Client: A tryptophan stands out in this site on an RNA polymerase sigma factor from Bacteroidota. How does my 73-residue minibinder sit against it?

The target is: MSSIAEQDLLDKLRDPDQFESGFSLLVKKYSEQMYWQIRKIVITHEDADDVLQQVFIKVFKGFKNFKGDSKLSTWLYRICYNESMTHLKKKSRQLQLSDGEMLQRLTENLEADVYFTGDKIQIELQKALAQLPDRQREVFNMRYFDDLKFQEIAEILNLTEGAVKSSYHHAANKVKEFITSD

The starting binder is: SAKLRFRLRGVRYYERLIRKAERRIRELDRRPNDPSRSKKDKARDLKRFHETRRVYFGFVNRRRLYQFYADAQ

Predicted structure:
């Protein structure tokens, strides 16, 4: 069921009589992918669930604003990214921490997380990603884990495709250095 | 090398977990079509479907990580 074609889903969402059933299918198709997309930014399970709920409220209320200029999945990703960044920055301001300090704090508590149990290699990756410049970390996650094309990343981040490729190259090399230095 | 073999075993381990989770997800997606299942059973199946899919994507990320480590050797 999660394999419903994006165009068939869009057809339901654009029909007022089918909108609520279409939205239920959207949630079923994308919620788990979006959870992990969000979590790579906000780190903790609880923050990821909070942001995911906020994202779906925005999608439900704002679908009329989707003009079809991009794939639905790219539009959803942009909302996830924007809401996650807003959430992280708000939390950082409330605690009077830089974004880097906030990410380090969140990463230190990761071993207690319900979805990280028993896999030190995943924790090591999160530590390596936290040491990257923000743009490089964002591009690496989007390309390597979220499987976005370089063109899609460029659209989301308002960068040229060349800048995205360069950032990915640098990020991948730094992550490789971190994980092979042991 | 021993490091490479260990990292490739990690890849194969998570590939097996991914396939198992995929089968479970398909099963949970089909259960609500059974007319004998109660409303409570269908709600439980839907919850488990989403839980299993969340774990599934976690396994996909871990498999990719082990592959990254193996390629970086």
């Amino acid at each position: 069921m999660s394999s419903i074609a994006e165009q068939d889903l869009l057809d339901k969402l654009r029909d007022p009589d089918q909108f609520e059933s279409g939205f239920s299918l959207l949630v079923k198709k994308y919620s788990e992918q979006m959870y992990w997309q969000i979590r790579k930014i906000v780190i903790t399970h609880e923050d990821a669930d909070d942001v995911l709920q906020q994202v779906f409220i925005k999608v439900f209320k704002g679908f009329k604003n989707f003009k079809g200029d991009s794939k639905l999945s790219t539009w959803l990703y942009r909302i996830c990214y924007n809401e996650s960044m807003t959430h992280l920055k708000k939390k950082s301001r409330q605690l009077q921490l830089s974004d880097g300090e906030m990410l380090q704090r969140l990463t230190e508590n990761l071993e207690a997380d319900v979805y990280f149990t028993g896999d030190k290699i995943q924790i090591e990756l999160q530590k390596a990603l936290a040491q990257l410049p923000d743009r490089q970390r964002e591009v690496f996650n989007m390309r390597y884990f979220d499987d976005l094309k370089f063109q899609e990343i460029a659209e989301i981040l308002n960068l040229t495709e060349g800048a995205v490729k360069s950032s990915y190259h640098h990020a991948a090399n730094k992550v490789k250095e971190f994980i092979t230095s042991d | 090398s021993a490091k490479l073999r260990f990292r490739l075993r990690g890849v194969r381990y998570y590939e097996r977990l991914i396939r198992k989770a995929e089968r479970r997800i398909r099963e949970l997606d089909r259960r609500p079509n059974d007319p004998s299942r109660s409303k409570k059973d269908k709600a439980r199946d839907l919850k488990r479907f989403h839980e299993t899919r969340r774990v599934y994507f976690g396994f996909v990320n871990r498999r990719r990580l082990y592959q990254f480590y193996a390629d970086a050797q």

Consultant: Every structure and outcome here is computed, and none is measured. The binder has two helices, and the second makes most of the contacts. It passes that tryptophan, target Trp36, then the target loop from Tyr115 to Asp119, and reaches a hydrophobic patch around target Ile121 and Ile179. Each variant is compared with the reference, the best design so far.

Client: What does D29V do in the binder's first helix?

Consultant: It is predicted to weaken binding greatly. Asp29 rests against target Met1 and forms a salt bridge with target Lys28. Valine cannot pair with that charge, which may explain why the variant has no reliable placement.

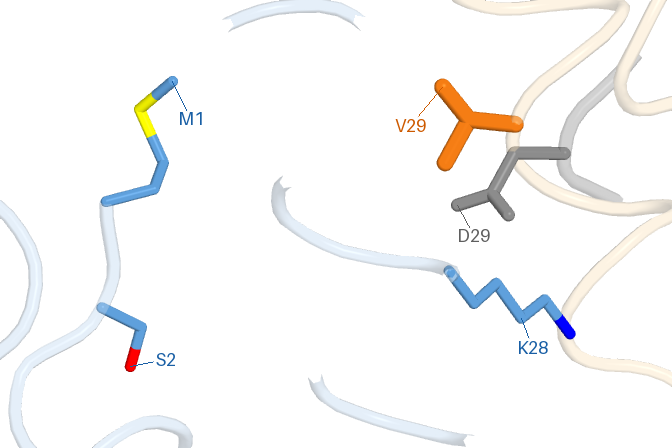
D29V, with the old side chain in gray, the new one in orange, and target Met1, Ser2 and Lys28 in blue. These views use one predicted model apiece and draw its polar contacts as dashes; some don't hold up in repeat predictions, and the text doesn't count them.

Client: And F49I, in the second helix?

Consultant: Predicted affinity decreases. Phe49 lies against target Lys28, and a ring may cover the lysine's carbon chain better than branched isoleucine can. The new contacts are uncertain.

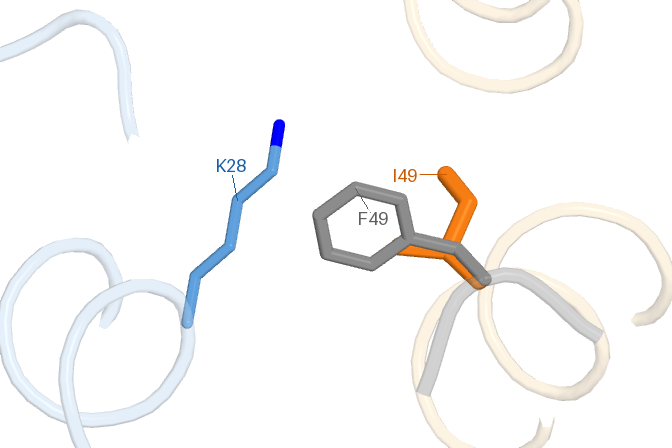
F49I beside target Lys28.

Client: What about Y14R, R54Y and A72Q together?

Consultant: A large predicted loss. In the reference, Tyr14 on the first helix grazes target Asp119, and Ala72 in the tail touches target Lys176. Arg54, on the second helix, lies against target Tyr35 and Tyr115 and pairs with target Asp49. The variant has no dependable pose, and no single mutation can be blamed.

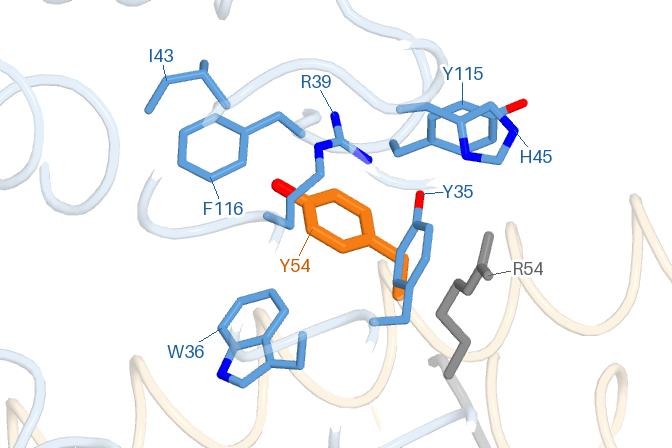
R54Y among target Tyr35, Trp36 and Tyr115.

Client: How does R54L fare alone?

Consultant: It underperforms in silico. Leucine keeps both target tyrosines and the backbone hydrogen bond to target Trp36, and adds contact with target Glu32. The salt bridge to target Asp49 goes, and this shorter, branched chain apparently cannot compensate.

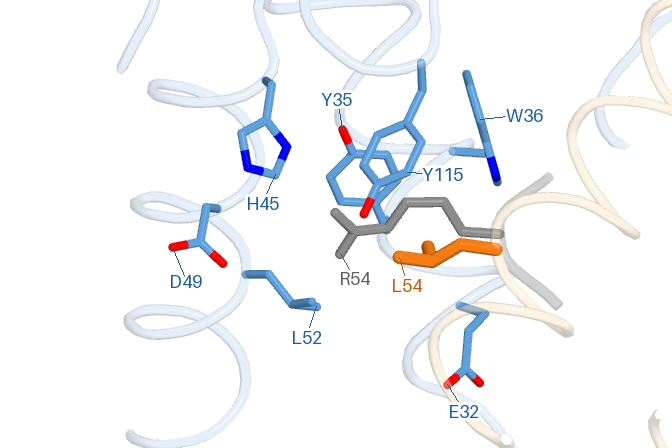
R54L with target Glu32, Tyr35, Asp49 and Tyr115.

Client: And R54N?

Consultant: Predicted affinity decreases sharply, and the binder's placement becomes uncertain. Short, polar asparagine probably offers neither arginine's reach to target Asp49 nor its packing against the tyrosines.

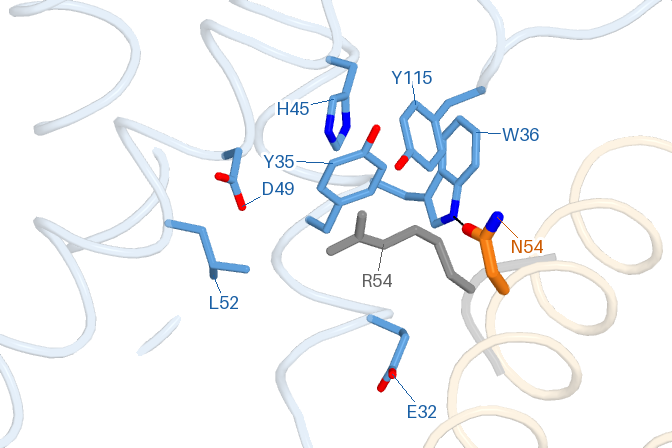
R54N with target Tyr35, Asp49 and Tyr115.

Client: What about R54M?

Consultant: Predicted affinity is about unchanged, so Arg54 stays. Methionine lacks the salt bridge but nestles against target Glu32, Tyr35, Trp36 and Tyr115. This suggests that a long, flexible chain can serve here without a charge.

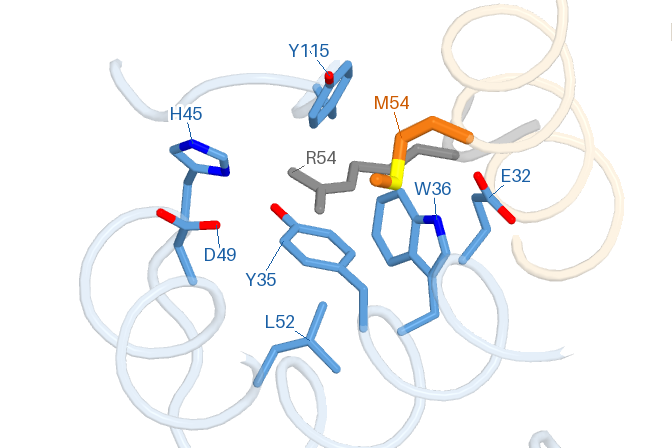
R54M with target Glu32, Tyr35, Trp36 and Tyr115.

Client: What happens next door with R53G?

Consultant: It is predicted to weaken binding substantially. Arg53 forms a salt bridge with target Glu32 and a hydrogen bond to the backbone of target Lys29. Glycine removes that side chain and may loosen the helix; no trustworthy pose emerges.

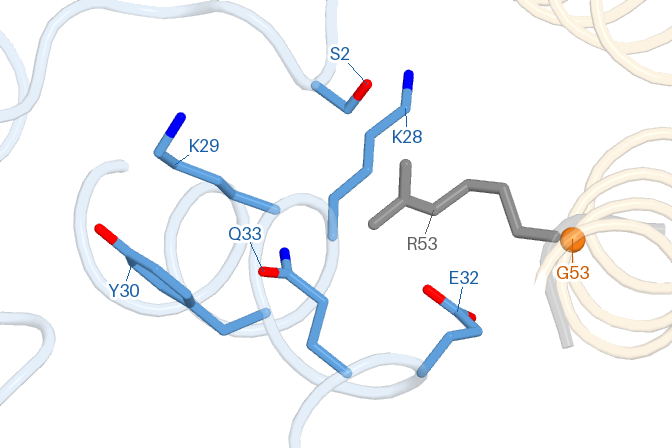
R53G, with the variant laid onto the earlier design's pose, near target Lys29 and Glu32.

Client: And N61R, Y66F and Y69L, further along that helix?

Consultant: A predicted loss. Asn61 skims target Trp36, Lys40 and Phe145. Both binder tyrosines touch target Ile121, and Tyr69 also meets target Ile179. With three mutations and an uncertain pose, the cause remains open.

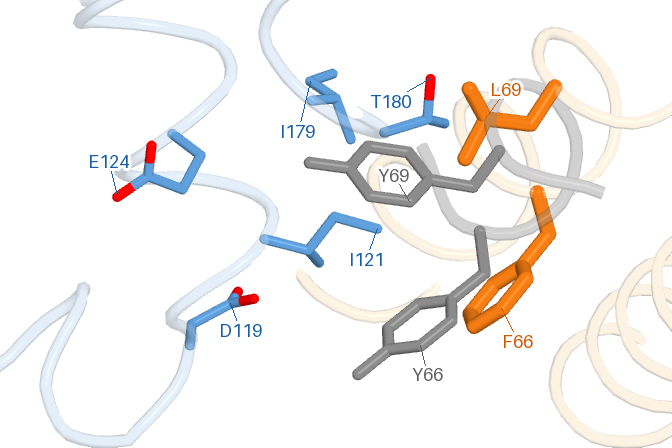
Y69L and Y66F near target Asp119, Ile121 and Ile179.

Client: What does L65A do?

Consultant: It is predicted to strengthen binding greatly, and this variant becomes the reference. Leu65 presses against target Ile121, Gln122 and Leu125, which alanine only brushes, while binder Tyr69 gains a hydrogen bond to the backbone of target Leu125. A small side chain plausibly lets the second helix settle closer.

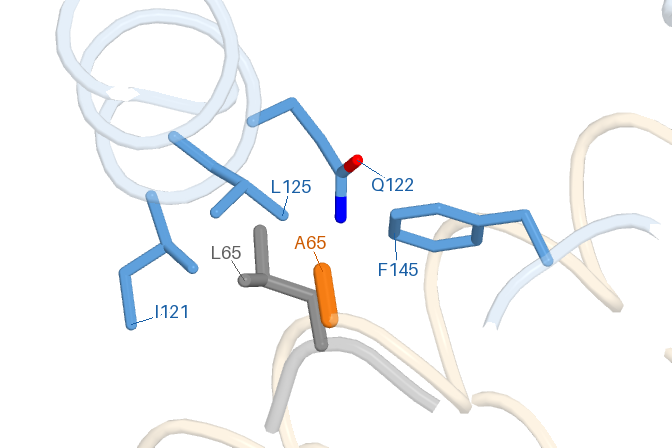
L65A facing target Ile121, Gln122 and Leu125.

Client: With Ala65 in place, what about F57Y?

Consultant: It performs about equally in silico and is not kept. Either ring lies against target Glu32, Gln33 and Trp36. Tyrosine adds a hydrogen bond to that glutamine, perhaps merely replacing one to water.

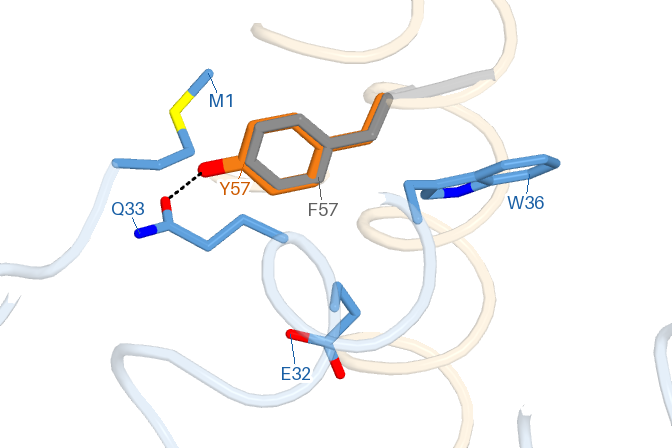
F57Y against target Glu32, Gln33 and Trp36.

Client: And the charge reversal R62D?

Consultant: Predicted affinity increases, so Asp62 joins the reference. Arg62 touches target Gln122 and hydrogen-bonds to the backbone of target Tyr115. Aspartate makes hydrogen bonds to target Thr117, Gln122 and the backbone of Gly118. A short acceptor seems to suit this loop, although contacts also shift elsewhere: binder His50 gains a bond to target Ser31, and binder Arg53 loses its salt bridge.

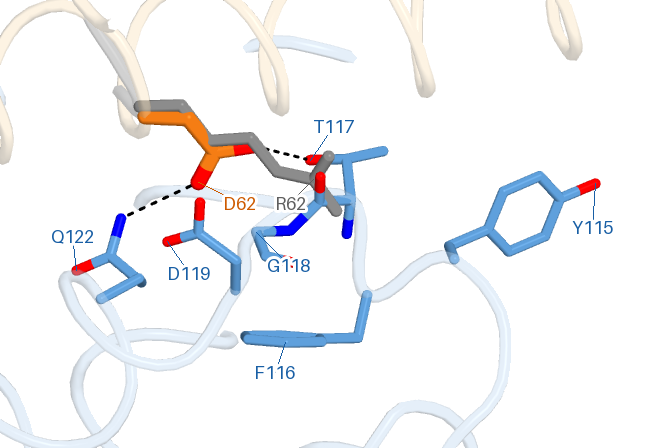
R62D beside target Tyr115, Thr117, Gly118 and Gln122.

Client: How does R54Y do by itself on this reference?

Consultant: It underperforms in silico. Arg54 now pairs with both target Glu32 and Asp49. Tyrosine gives up those bridges, though it still touches target Tyr35 and Trp36 and bonds to the backbone of target Tyr115. A rigid ring may fit less well than a flexible chain.

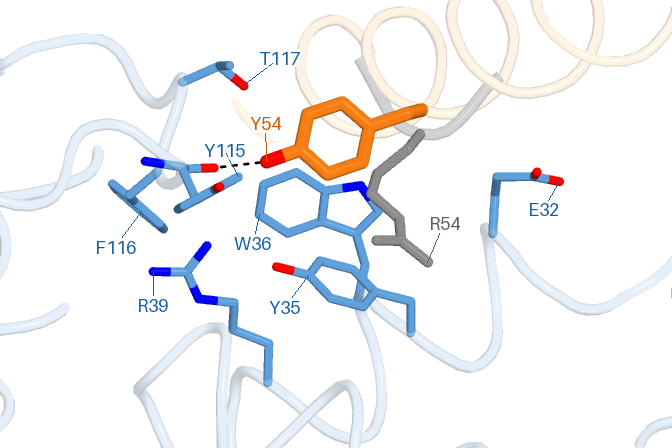
R54Y with target Glu32, Tyr35, Trp36 and Tyr115.

Client: What about A65N?

Consultant: A large predicted loss. Ala65 sits against target Gln122. Asparagine hydrogen-bonds to it and reaches target Leu125, but binder Gly58 and Asn61 lose their backbone bonds to target Thr117 and Gln122, respectively. As with leucine, extra bulk probably holds the helix away.

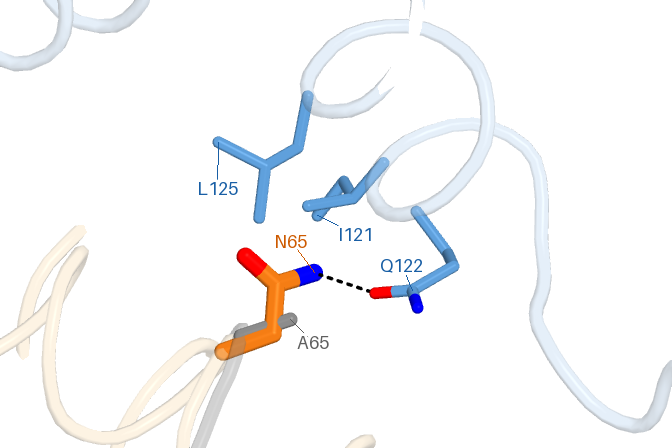
A65N facing target Ile121, Gln122 and Leu125.

Client: And H50F, R53L and Q73E together?

Consultant: Predicted affinity decreases steeply, and the binder sits differently. In the reference, His50 hydrogen-bonds to target Ser31 and Glu32, and Arg53 to the backbones of target Lys28 and Lys29. Their hydrophobic replacements move to the patch around target Tyr144, while the binder's terminal residue loses a faint contact with target Thr180. The polar bonds may help hold the helix in register, but the mutations' effects cannot be separated.

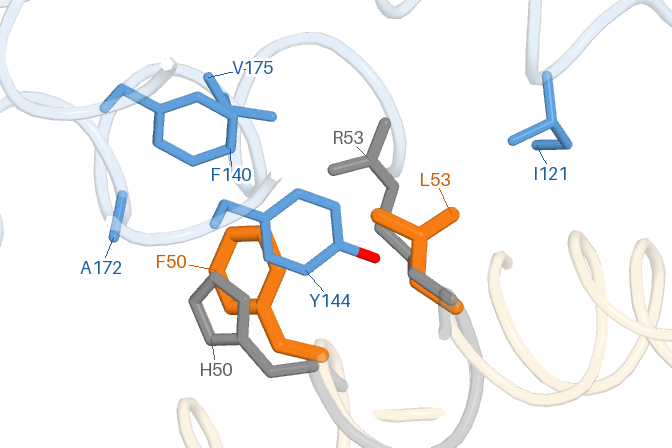
H50F and R53L, with the old binder laid onto the new pose, near target Phe140, Tyr144 and Val175.

Client: What does Y66R do?

Consultant: It is predicted to weaken binding. Tyr66 lies against target Asp119 and Ile121 and hydrogen-bonds to the aspartate. Arginine forms a salt bridge there and still touches the isoleucine, but binder His50 loses its bond to target Ser31, and binder Arg54 its contacts with target Glu32. The ring may seat the whole helix better.

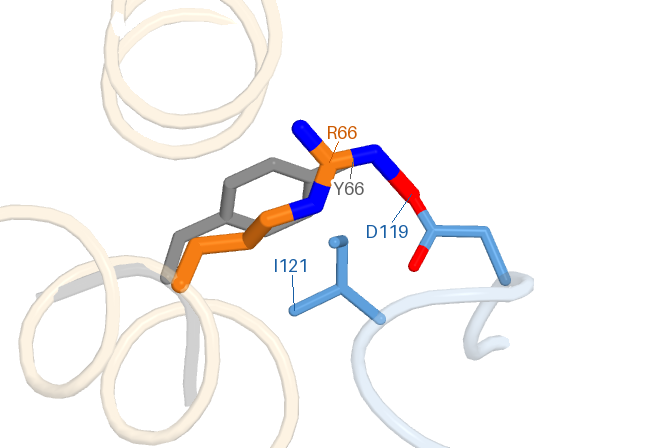
Y66R beside target Asp119 and Ile121.

Client: What about P32L, R53G and F57Y together?

Consultant: This variant outperforms the reference in silico, and all three mutations carry forward. In the first helix, Leu32 grazes target Lys28, where proline makes no lasting contact. Gly53 gives up arginine's bonds to the target backbone, Tyr57 bonds to target Gln33, and binder Tyr57 and Phe49 both meet target Met1, perhaps using the vacated space. On earlier references, R53G alone is a large predicted loss and F57Y is neutral, so context seems to matter, and none can take sole credit.

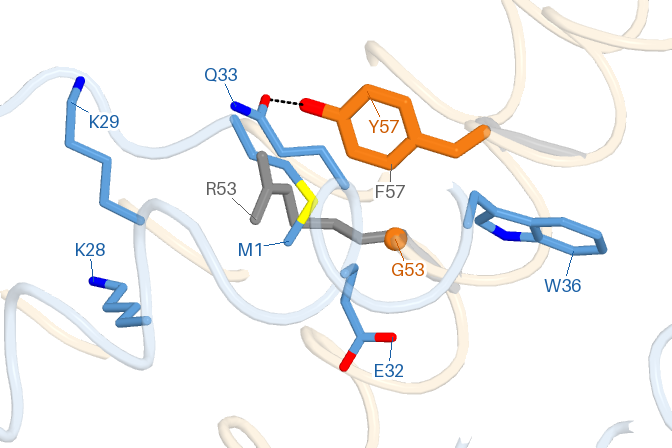
F57Y and R53G near target Met1, Glu32, Gln33 and Trp36.

Client: And N61F?

Consultant: Predicted affinity holds roughly level, so Asn61 stays. Phenylalanine keeps the contact with target Phe145 and adds packing against target Trp36, Lys40, Gln122 and Gln126. Binder Gly58 and Asp62 each lose a contact with target Thr117, which may cancel the benefit.

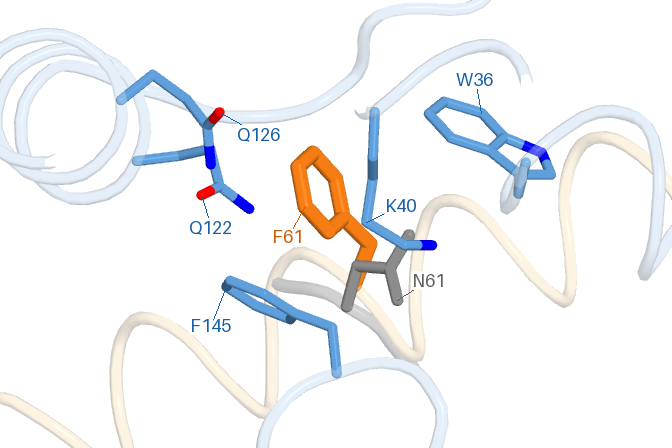
N61F among target Trp36, Lys40, Gln122, Gln126 and Phe145.

Client: How do L46P, F49A and Y69W fare?

Consultant: They bring a large predicted loss. Binder position 46 has no stable target contact either way, but proline could disrupt the second helix. Ala49 loses the packing against target Met1 and Lys28. Trp69 still touches target Ile121 and Ile179 but lacks tyrosine's bond to the target backbone. Any of these could contribute.

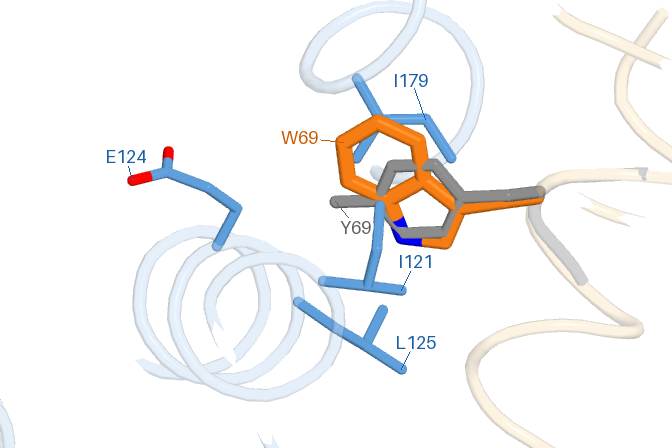
Y69W beside target Ile121 and Ile179.

Client: Which design comes out best overall?

Consultant: The one carrying P32L, R53G, F57Y, R62D and L65A. It far outperforms the start in silico, and its interface is modelled with confidence.

Its sequence is: SAKLRFRLRGVRYYERLIRKAERRIRELDRRLNDPSRSKKDKARDLKRFHETGRVYYGFVNDRRAYQFYADAQ

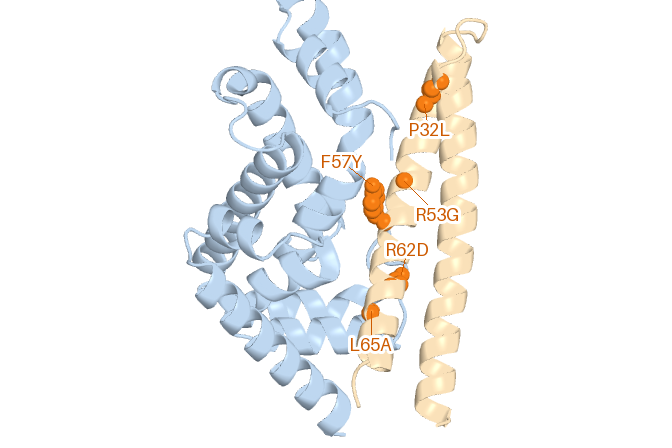
The final complex, with the target in pale blue, the binder in pale orange and side chains that differ from the start as orange spheres.

Client: So what does this target want from a binder?

Consultant: The predictions favor a long helix lying close to the target, with small alanine at binder position 65 and aspartate at 62 to hydrogen-bond around target Thr117. Binder position 54 suits a long, flexible chain, arginine or methionine, beside target Tyr35, while 57 takes phenylalanine or tyrosine against target Trp36.

Around target Lys28 and Glu32, they favor the binder's acidic Asp29 and aromatic Phe49, and probably its hydrogen-bonding His50. At the other end, binder Tyr66 and Tyr69 cover target Ile121, and binder Phe68 fills the neighboring hydrophobic patch, though of those three only Tyr66 is varied alone.

They disfavor leucine or asparagine at binder position 65, shorter or rigid side chains at 54, arginine at 66, and possibly proline within the second helix. Removing binder Arg53 is tolerated only alongside other mutations. An added contact appears to help little when it costs others along the helix.